# Interface mutations in a minibinder against donkey albumin

Target, an albumin domain from Equus asinus: RGVLRRDTHKSEIAHRFNDLGEKHFKGLVLVAFSQYLQQCPFEDHVKLVNEVTEFAKKCAADESAENCDKSLHTLFGDKLCTVATLRATYGELADCCEKQEPERNECFLTHKDDHPNLPKLKPEPDAQCAAFQEDPDKFLGKYLYEVARRHPYFYGPELLFHAEEYKADFTECCPADDKAGCLIPKLDALK

Starting binder, 83 residues: MREEIKRRVEEKLKEADYDVEEFREFLRELVEENPDFSFDDFLFVMRLVYDYAGGKNPYFVRRAIRILFKIAFGFDGFLDDEQ

The two are predicted to dock like this:
Amino acid sequence: RGVLRRDTHKSEIAHRFNDLGEKHFKGLVLVAFSQYLQQCPFEDHVKLVNEVTEFAKKCAADESAENCDKSLHTLFGDKLCTVATLRATYGELADCCEKQEPERNECFLTHKDDHPNLPKLKPEPDAQCAAFQEDPDKFLGKYLYEVARRHPYFYGPELLFHAEEYKADFTECCPADDKAGCLIPKLDALK
Amino acid sequence: MREEIKRRVEEKLKEADYDVEEFREFLRELVEENPDFSFDDFLFVMRLVYDYAGGKNPYFVRRAIRILFKIAFGFDGFLDDEQ
Repeated sequence: RGVLRRDTHKSEIAHRFNDLGEKHFKGLVLVAFSQYLQQCPFEDHVKLVNEVTEFAKKCAADESAENCDKSLHTLFGDKLCTVATLRATYGELADCCEKQEPERNECFLTHKDDHPNLPKLKPEPDAQCAAFQEDPDKFLGKYLYEVARRHPYFYGPELLFHAEEYKADFTECCPADDKAGCLIPKLDALK
Repeated sequence: MREEIKRRVEEKLKEADYDVEEFREFLRELVEENPDFSFDDFLFVMRLVYDYAGGKNPYFVRRAIRILFKIAFGFDGFLDDEQ
């Protein structure tokens, strides 16, 4: 008795990318980077997300490609550890980068800041609707980033669920005559 | 298809009455019966759970989200599969 054949899903990265689809894969990666690198600007995270996503697309196209046998934790950790300001801004995370998996990921998890000193998010319906109408994907990405960096232990798939509700609220309310009257109760309920 | 999923989920939410393990077993059956279960299906089911329990039992809601995501997509979360 032995293993009848090797499993064709040798790439966890490819499997997750294919299961989630590019949009939701990007969303979860954005949440993850925002939760660990809570002080980096949104634009820096978008760059990291695109790099991780393009690699995942390569793995989805060819599961045997180089480095596609690595775990998602390894991919994420390797990318996190390339951040140029890591030592200066995130010294304890920089120390984690000297470890090997699984200790590196365990180290990352212990250094999330549950009480970042970040300004409270406040509803601003007119400005928010303008941003949503101009670039809905960026607007929703910014929402994920701002919530995730403030709540580093929040479960990512749940935050993606909230982002879809957020999108629906703005889709309904931004065309309305009283944007604020429509939005504010819905945003309060979402919280 | 979605009408049938809606009916089943809503009925099971009432039947289970916040019993996480009973709801877990139902979710496992739901995903097994729907092999093309997508992330959009996940969002749809979670909407139904939130409508039923969102303001009443947030622990049940959080458990249901984690359970369904793990069953449907087979991993423990992206780097934060603790509580």

In the starting complex, binder helices 3 and 4 cover a largely hydrophobic albumin surface formed by Leu20, Tyr155, Pro157, Leu160 and Phe161, with acidic residues alongside. The binder's C-terminal loop extends past albumin Arg16 to another hydrophobic region, around albumin Phe25, Val29, Leu72 and Phe76.

All structures and effects reported here come from computational prediction, not measurement. Each candidate is made from, and compared with, the best design so far, called the baseline. Residues belong to the binder unless assigned to albumin.

## Helix 4 and the surface around albumin Leu20

The F44A/F69Q mutant is predicted to bind far less avidly than the baseline. Position 44, in helix 3, has no stable albumin contact with either side chain. In helix 4, Phe69 rests against albumin Leu20 and Pro157; glutamine keeps the proline contact, loses the leucine and hydrogen-bonds to albumin Tyr155 as the binder shifts. Lost hydrophobic coverage is a plausible cause, although F44A may also disturb the fold.

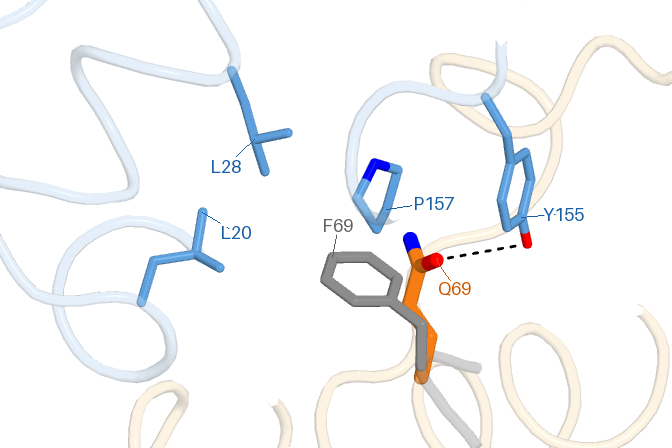
F69Q beside albumin Leu20, Leu28, Tyr155 and Pro157, with the old side chain gray, the new one orange and albumin residues blue. The close-ups each come from a single predicted structure, whose polar contacts are dashed; a bond that most other predictions lack is treated as absent in the text.

The F75L candidate is expected to associate about as readily as the baseline, and is not retained. Loop residue Phe75 touches albumin Arg16 and Leu20, whereas leucine reaches only the arginine. A smaller hydrophobic group apparently suffices here.

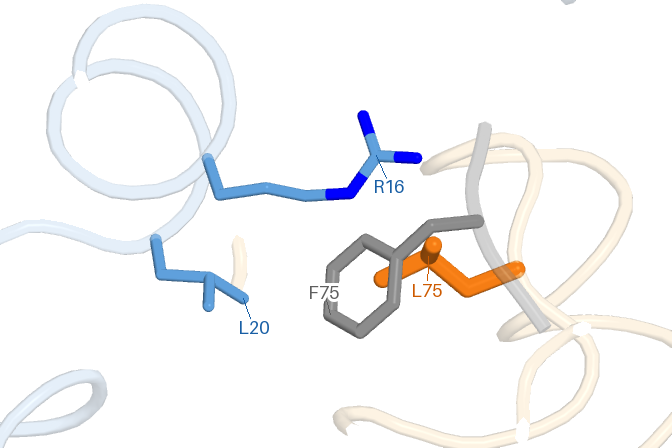
F75L beside albumin Arg16 and Leu20.

With F39S and F69W, the modelled binder holds albumin more firmly, and this candidate becomes the baseline. In helix 3, Phe39 lies against albumin Leu20, His24 and Leu160; serine stays against the histidine and hydrogen-bonds to it and to the backbone of albumin Leu20. The larger Trp69 ring keeps the phenylalanine's contacts and adds albumin Leu28, probably filling the hydrophobic space better. The binder also repositions, gaining loop hydrogen bonds to albumin Tyr155 and Arg16. This comparison alone cannot separate the mutations.

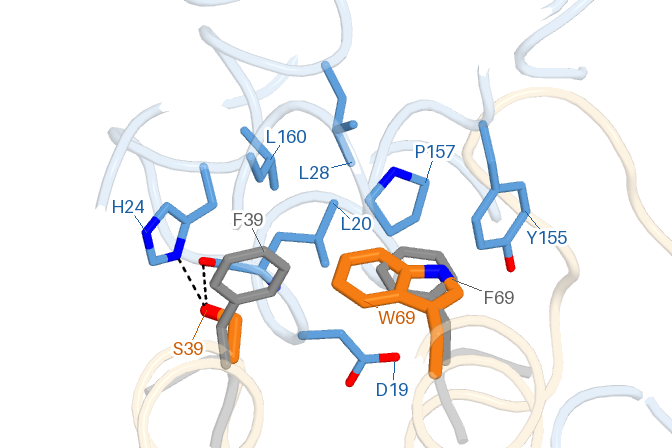
F39S and F69W among albumin Leu20, His24, Leu28, Pro157 and Leu160.

## Helix 3 and the C-terminal tail

Introduced into this binder, R47S is predicted to be neutral for binding, and the baseline stands. Both side chains only graze albumin Phe161 and Glu165, so shortening this helix 3 residue seems to cost little.

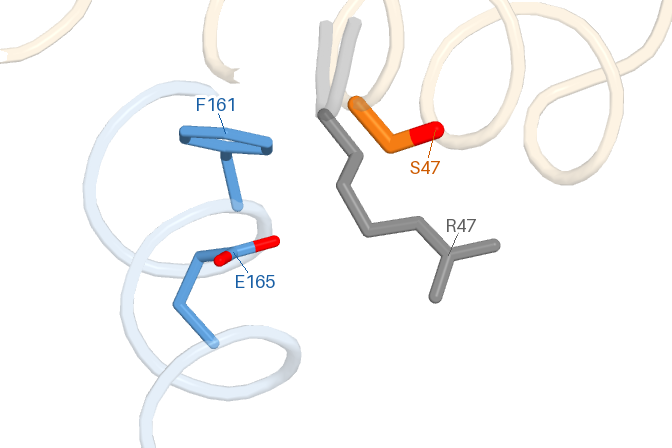
R47S beside albumin Phe161 and Glu165.

With D80G introduced, computed affinity holds about steady, and Asp80 stays. This tail position makes only marginal contact with albumin His73 before or after, which may explain why its charge is dispensable here.

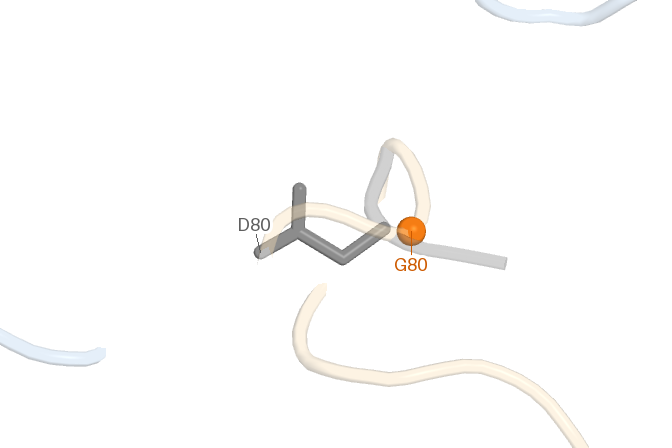
D80G, with no albumin residue close enough to draw.

M46V is expected to raise affinity and is carried forward. Both side chains meet albumin Phe161 from helix 3. Nearby, Tyr50 gains a hydrogen bond to albumin Glu158 and Ser39 settles against albumin Leu20, although Leu43 leaves albumin Glu164. The shorter, less flexible valine may let the helix seat more favorably.

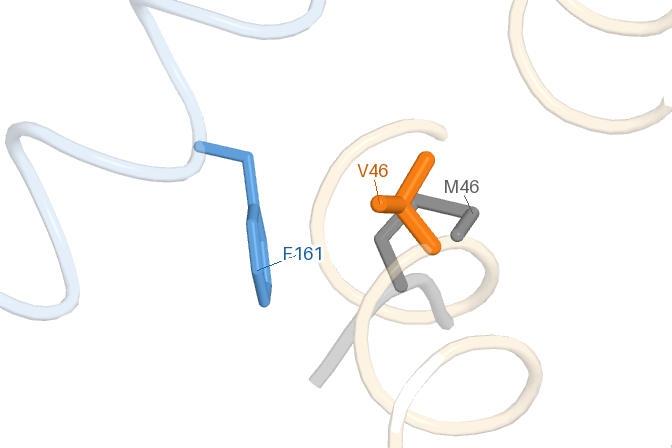
M46V beside albumin Phe161.

The S39F revertant is predicted to bind much as the baseline does, so serine remains. Phenylalanine trades the serine's hydrogen bonds for ring contacts with albumin His24 and Leu160, apparently an even exchange. This suggests that Trp69 accounts for most of the F39S/F69W gain.

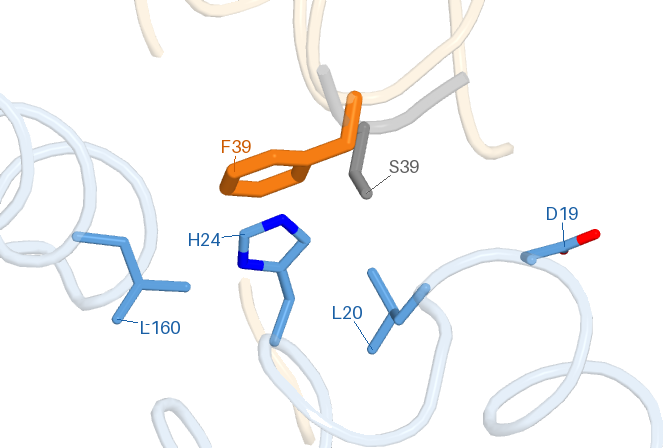
S39F among albumin Asp19, Leu20, His24 and Leu160.

## The loop and its neighboring helices

The G74R/D76M candidate is modelled to associate far less readily than the baseline. Loop position 74 makes no lasting albumin contact in either form. Asp76 hydrogen-bonds to albumin Tyr155, whereas Met76 bonds through its backbone to albumin Arg16. The binder moves, separating Gly77 from albumin Tyr155 and Phe78 from albumin Val29. Losing either the glycine's backbone freedom or the aspartate's hydrogen bond could misplace the loop.

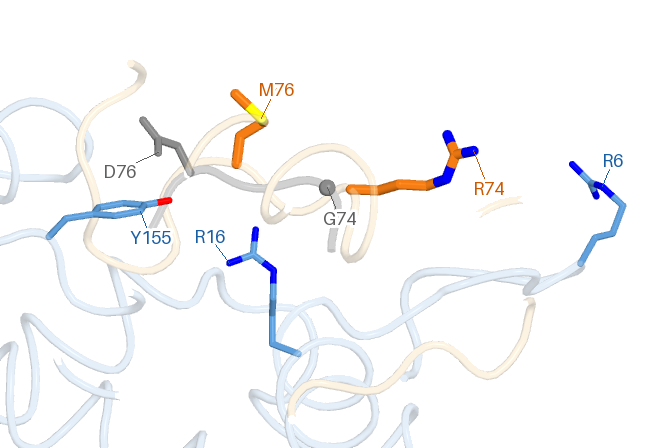
G74R and D76M with albumin Arg6, Arg16 and Tyr155.

With L68A, the binder is predicted to hold albumin about as firmly, and the baseline is unchanged. Neither leucine nor alanine at this helix 4 position consistently touches the target, in keeping with the neutral result.

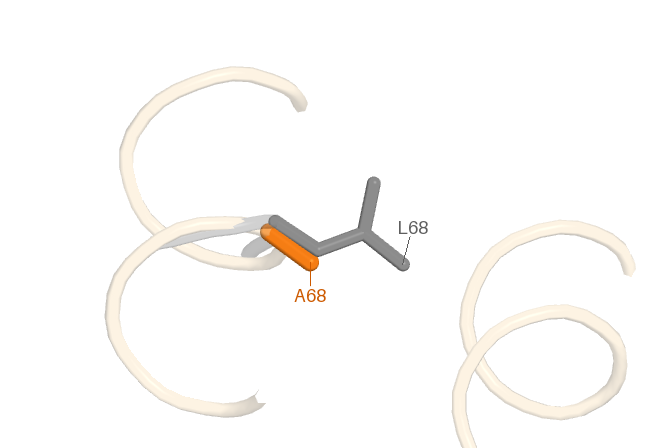
L68A, with no albumin residue close enough to draw.

V46I is a neutral change for computed binding and is not adopted. Isoleucine sits against albumin Phe161 as valine does, but the Tyr50 hydrogen bond to albumin Glu158 disappears. That bond is therefore unlikely to be the whole explanation for valine's advantage over methionine; the compact, β-branched shape shared by valine and isoleucine may matter more.

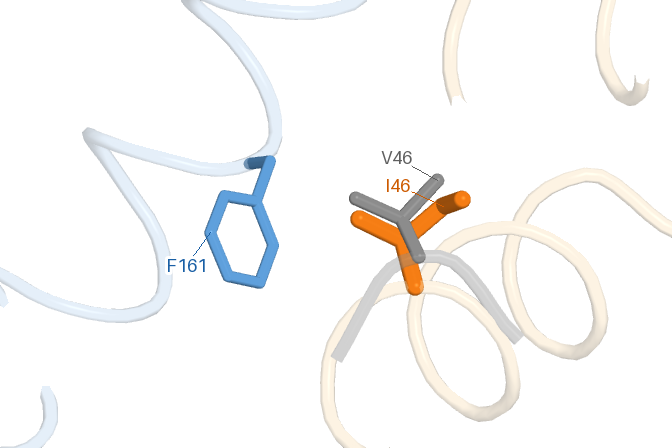
V46I beside albumin Phe161.

With E32S and L79V introduced, predicted affinity falls. Position 32, in helix 2, has no persistent target contact either way. In the loop, Leu79 nestles among albumin Leu72, His73 and Phe76, with a backbone hydrogen bond to the histidine. Val79 instead meets albumin Lys112 in a shifted complex. Valine may be too short for the original site, though its effect is not isolated.

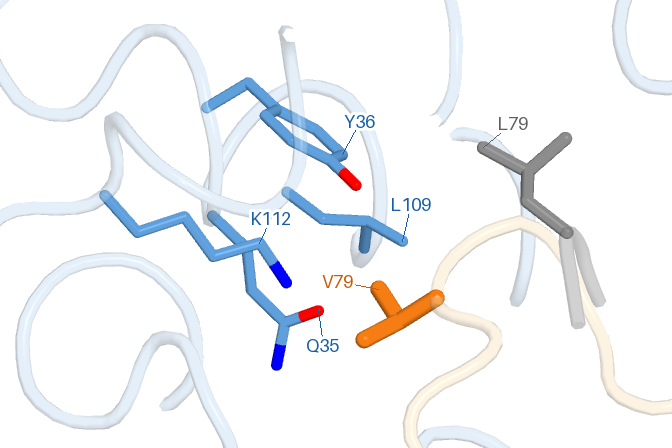
L79V with albumin Gln35, Tyr36, Leu109 and Lys112, the old binder overlaid on the new pose.

## Around albumin Pro157 and Glu158

D51N and R62K together are expected to raise affinity slightly, and both enter the baseline. Position 51, in helix 3, has no stable albumin partner before or after. In helix 4, Arg62 only brushes albumin Glu158, whereas Lys62 forms a salt bridge with it. Better charge pairing is a likely explanation, but removing the negative Asp51 may also help against this acidic surface.

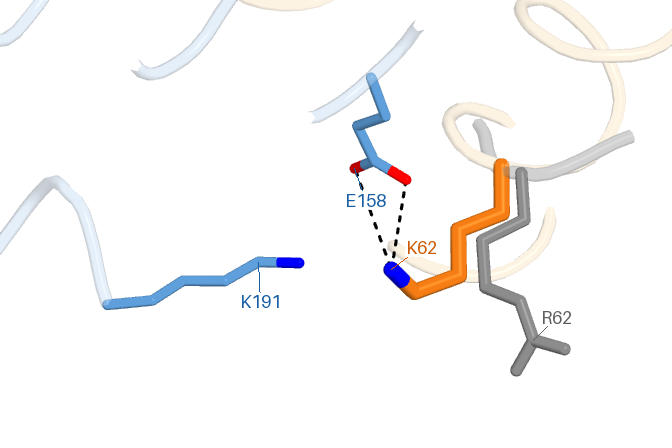
R62K beside albumin Glu158 and Lys191.

The W69G mutant is predicted to bind far less avidly than the baseline. Tryptophan spans albumin Leu20, Leu28, Tyr155 and Pro157, while glycine scarcely reaches the tyrosine. Asp76 and Gly77 also lose their hydrogen bonds to that tyrosine, suggesting that the ring both fills the interface and supports the loop.

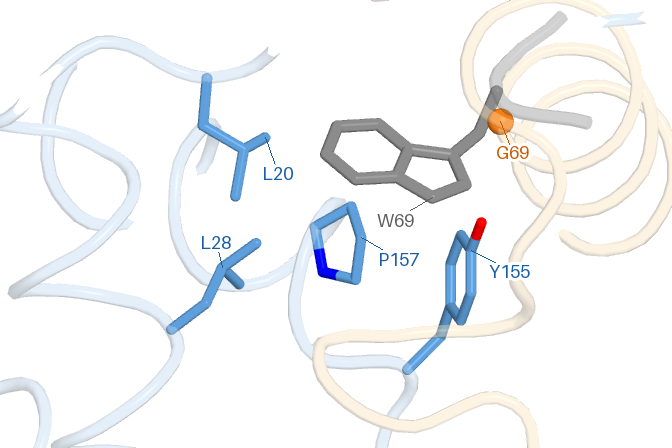
W69G among albumin Leu20, Leu28, Tyr155 and Pro157.

## Albumin His24 and the loop contacts

The S39F variant of the present baseline is expected to associate about as readily as its parent, and is not kept. Contacts with albumin His24 and Leu160 again appear to offset the serine's lost hydrogen bonds.

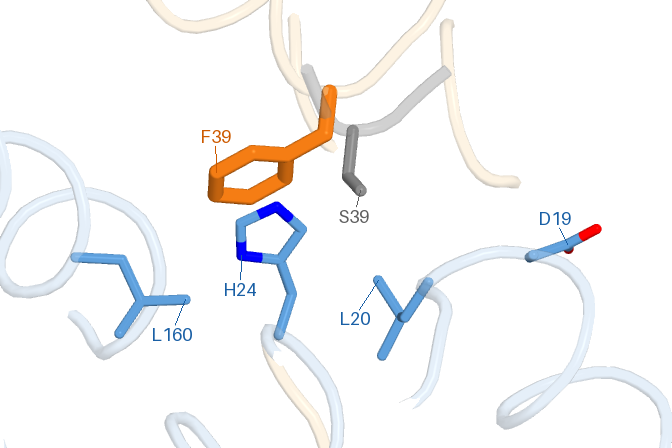
S39F beside albumin Asp19, Leu20, His24 and Leu160.

With L79E, the modelled binder holds albumin less firmly. Glutamate leaves the leucine's site at albumin Leu72, His73 and Phe76 for albumin Tyr36 and Leu109. As the binder shifts, Tyr50 loses albumin His162 and Asp76 loses albumin Tyr155. The cost of burying a charge probably contributes, and the similar displacement with valine suggests that the site selects for shape too.

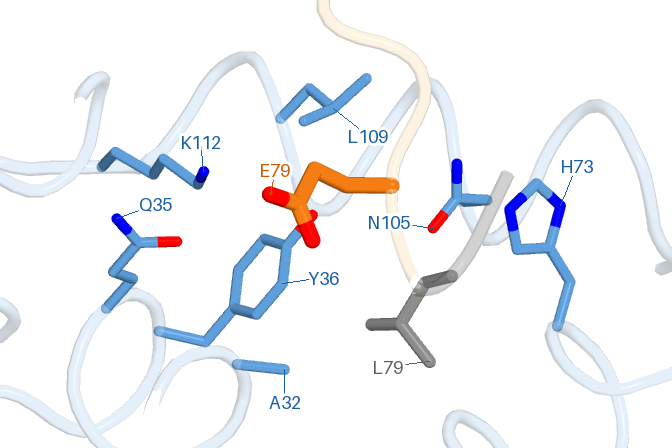
L79E with albumin Tyr36, His73, Leu109 and their neighbors, the old binder overlaid on the new pose.

F75D is a predicted setback for binding. Phe75 lies along albumin Arg16, but aspartate finds no stable contact despite its complementary charge. Loop hydrogen bonds from Asp76, Gly77 and Phe78 are lost too. Since leucine is tolerated in the starting design, this position seems to need nonpolar bulk.

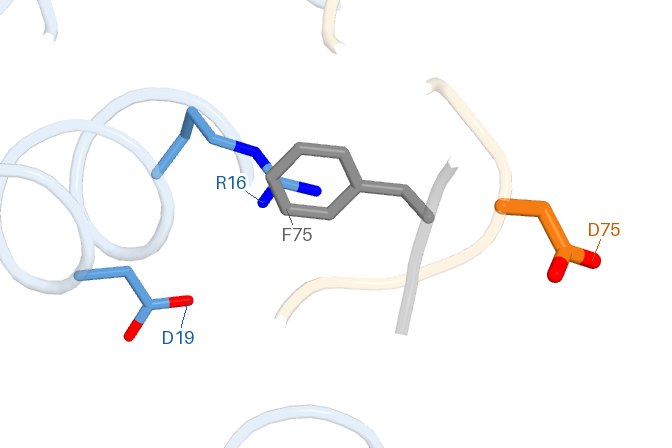
F75D near albumin Arg16 and Asp19.

With S39F and D80G combined, computed affinity falls. Phe39 again replaces the serine's hydrogen bonds with contacts to albumin His24 and Leu160. Asp80 only skims albumin Arg16, whereas Gly80 forms a backbone hydrogen bond to albumin His73. The binder shifts, parting Phe42 from albumin Pro157 and Gly77 from albumin Tyr155. Each mutation is neutral alone, though D80G only has that result on an earlier baseline, so the combination or its background may be responsible.

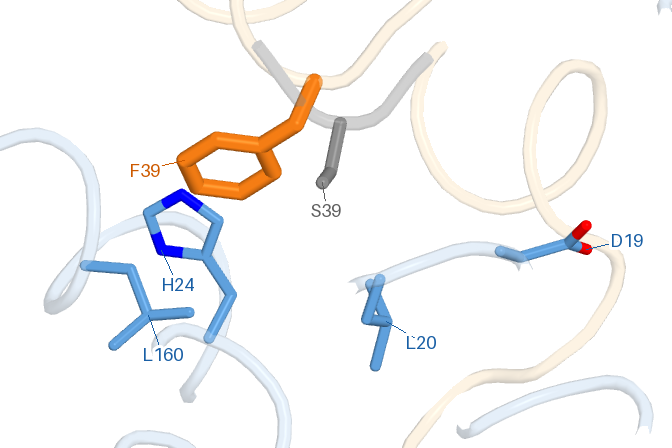
S39F in the double mutant, with albumin Asp19, Leu20, His24 and Leu160.

## The whole interface

The best design carries F39S, M46V, D51N, R62K and F69W. Its interface is modelled with confidence, and its predicted binding is far better than that of the starting design.

Final binder: MREEIKRRVEEKLKEADYDVEEFREFLRELVEENPDFSSDDFLFVVRLVYNYAGGKNPYFVKRAIRILWKIAFGFDGFLDDEQ

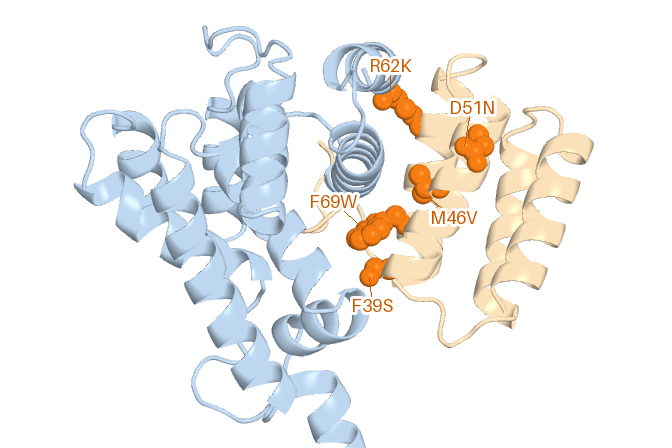
The final complex, with albumin pale blue, the binder pale orange and side chains that differ from the start as orange spheres.

The predictions favor a large aromatic residue at position 69, preferably tryptophan, against albumin Leu20, Leu28, Tyr155 and Pro157. They favor valine or isoleucine at 46 against albumin Phe161, a hydrophobic residue at 75 along albumin Arg16, and leucine at 79 beside albumin Leu72 and Phe76. Phe42, Leu43, Tyr50, Ile65 and Phe78 also line the interface, though alternatives there are untested.

Among polar contacts, the favored arrangement keeps Asp76 and Gly77 hydrogen-bonded to albumin Tyr155, and pairing Lys62 with albumin Glu158 may add a little. Position 39 accepts serine or phenylalanine. The predictions argue against glycine and probably glutamine at 69, acidic residues at 75 or 79, and the G74R/D76M pair in the loop. They also caution against assuming that individually neutral mutations stay neutral together.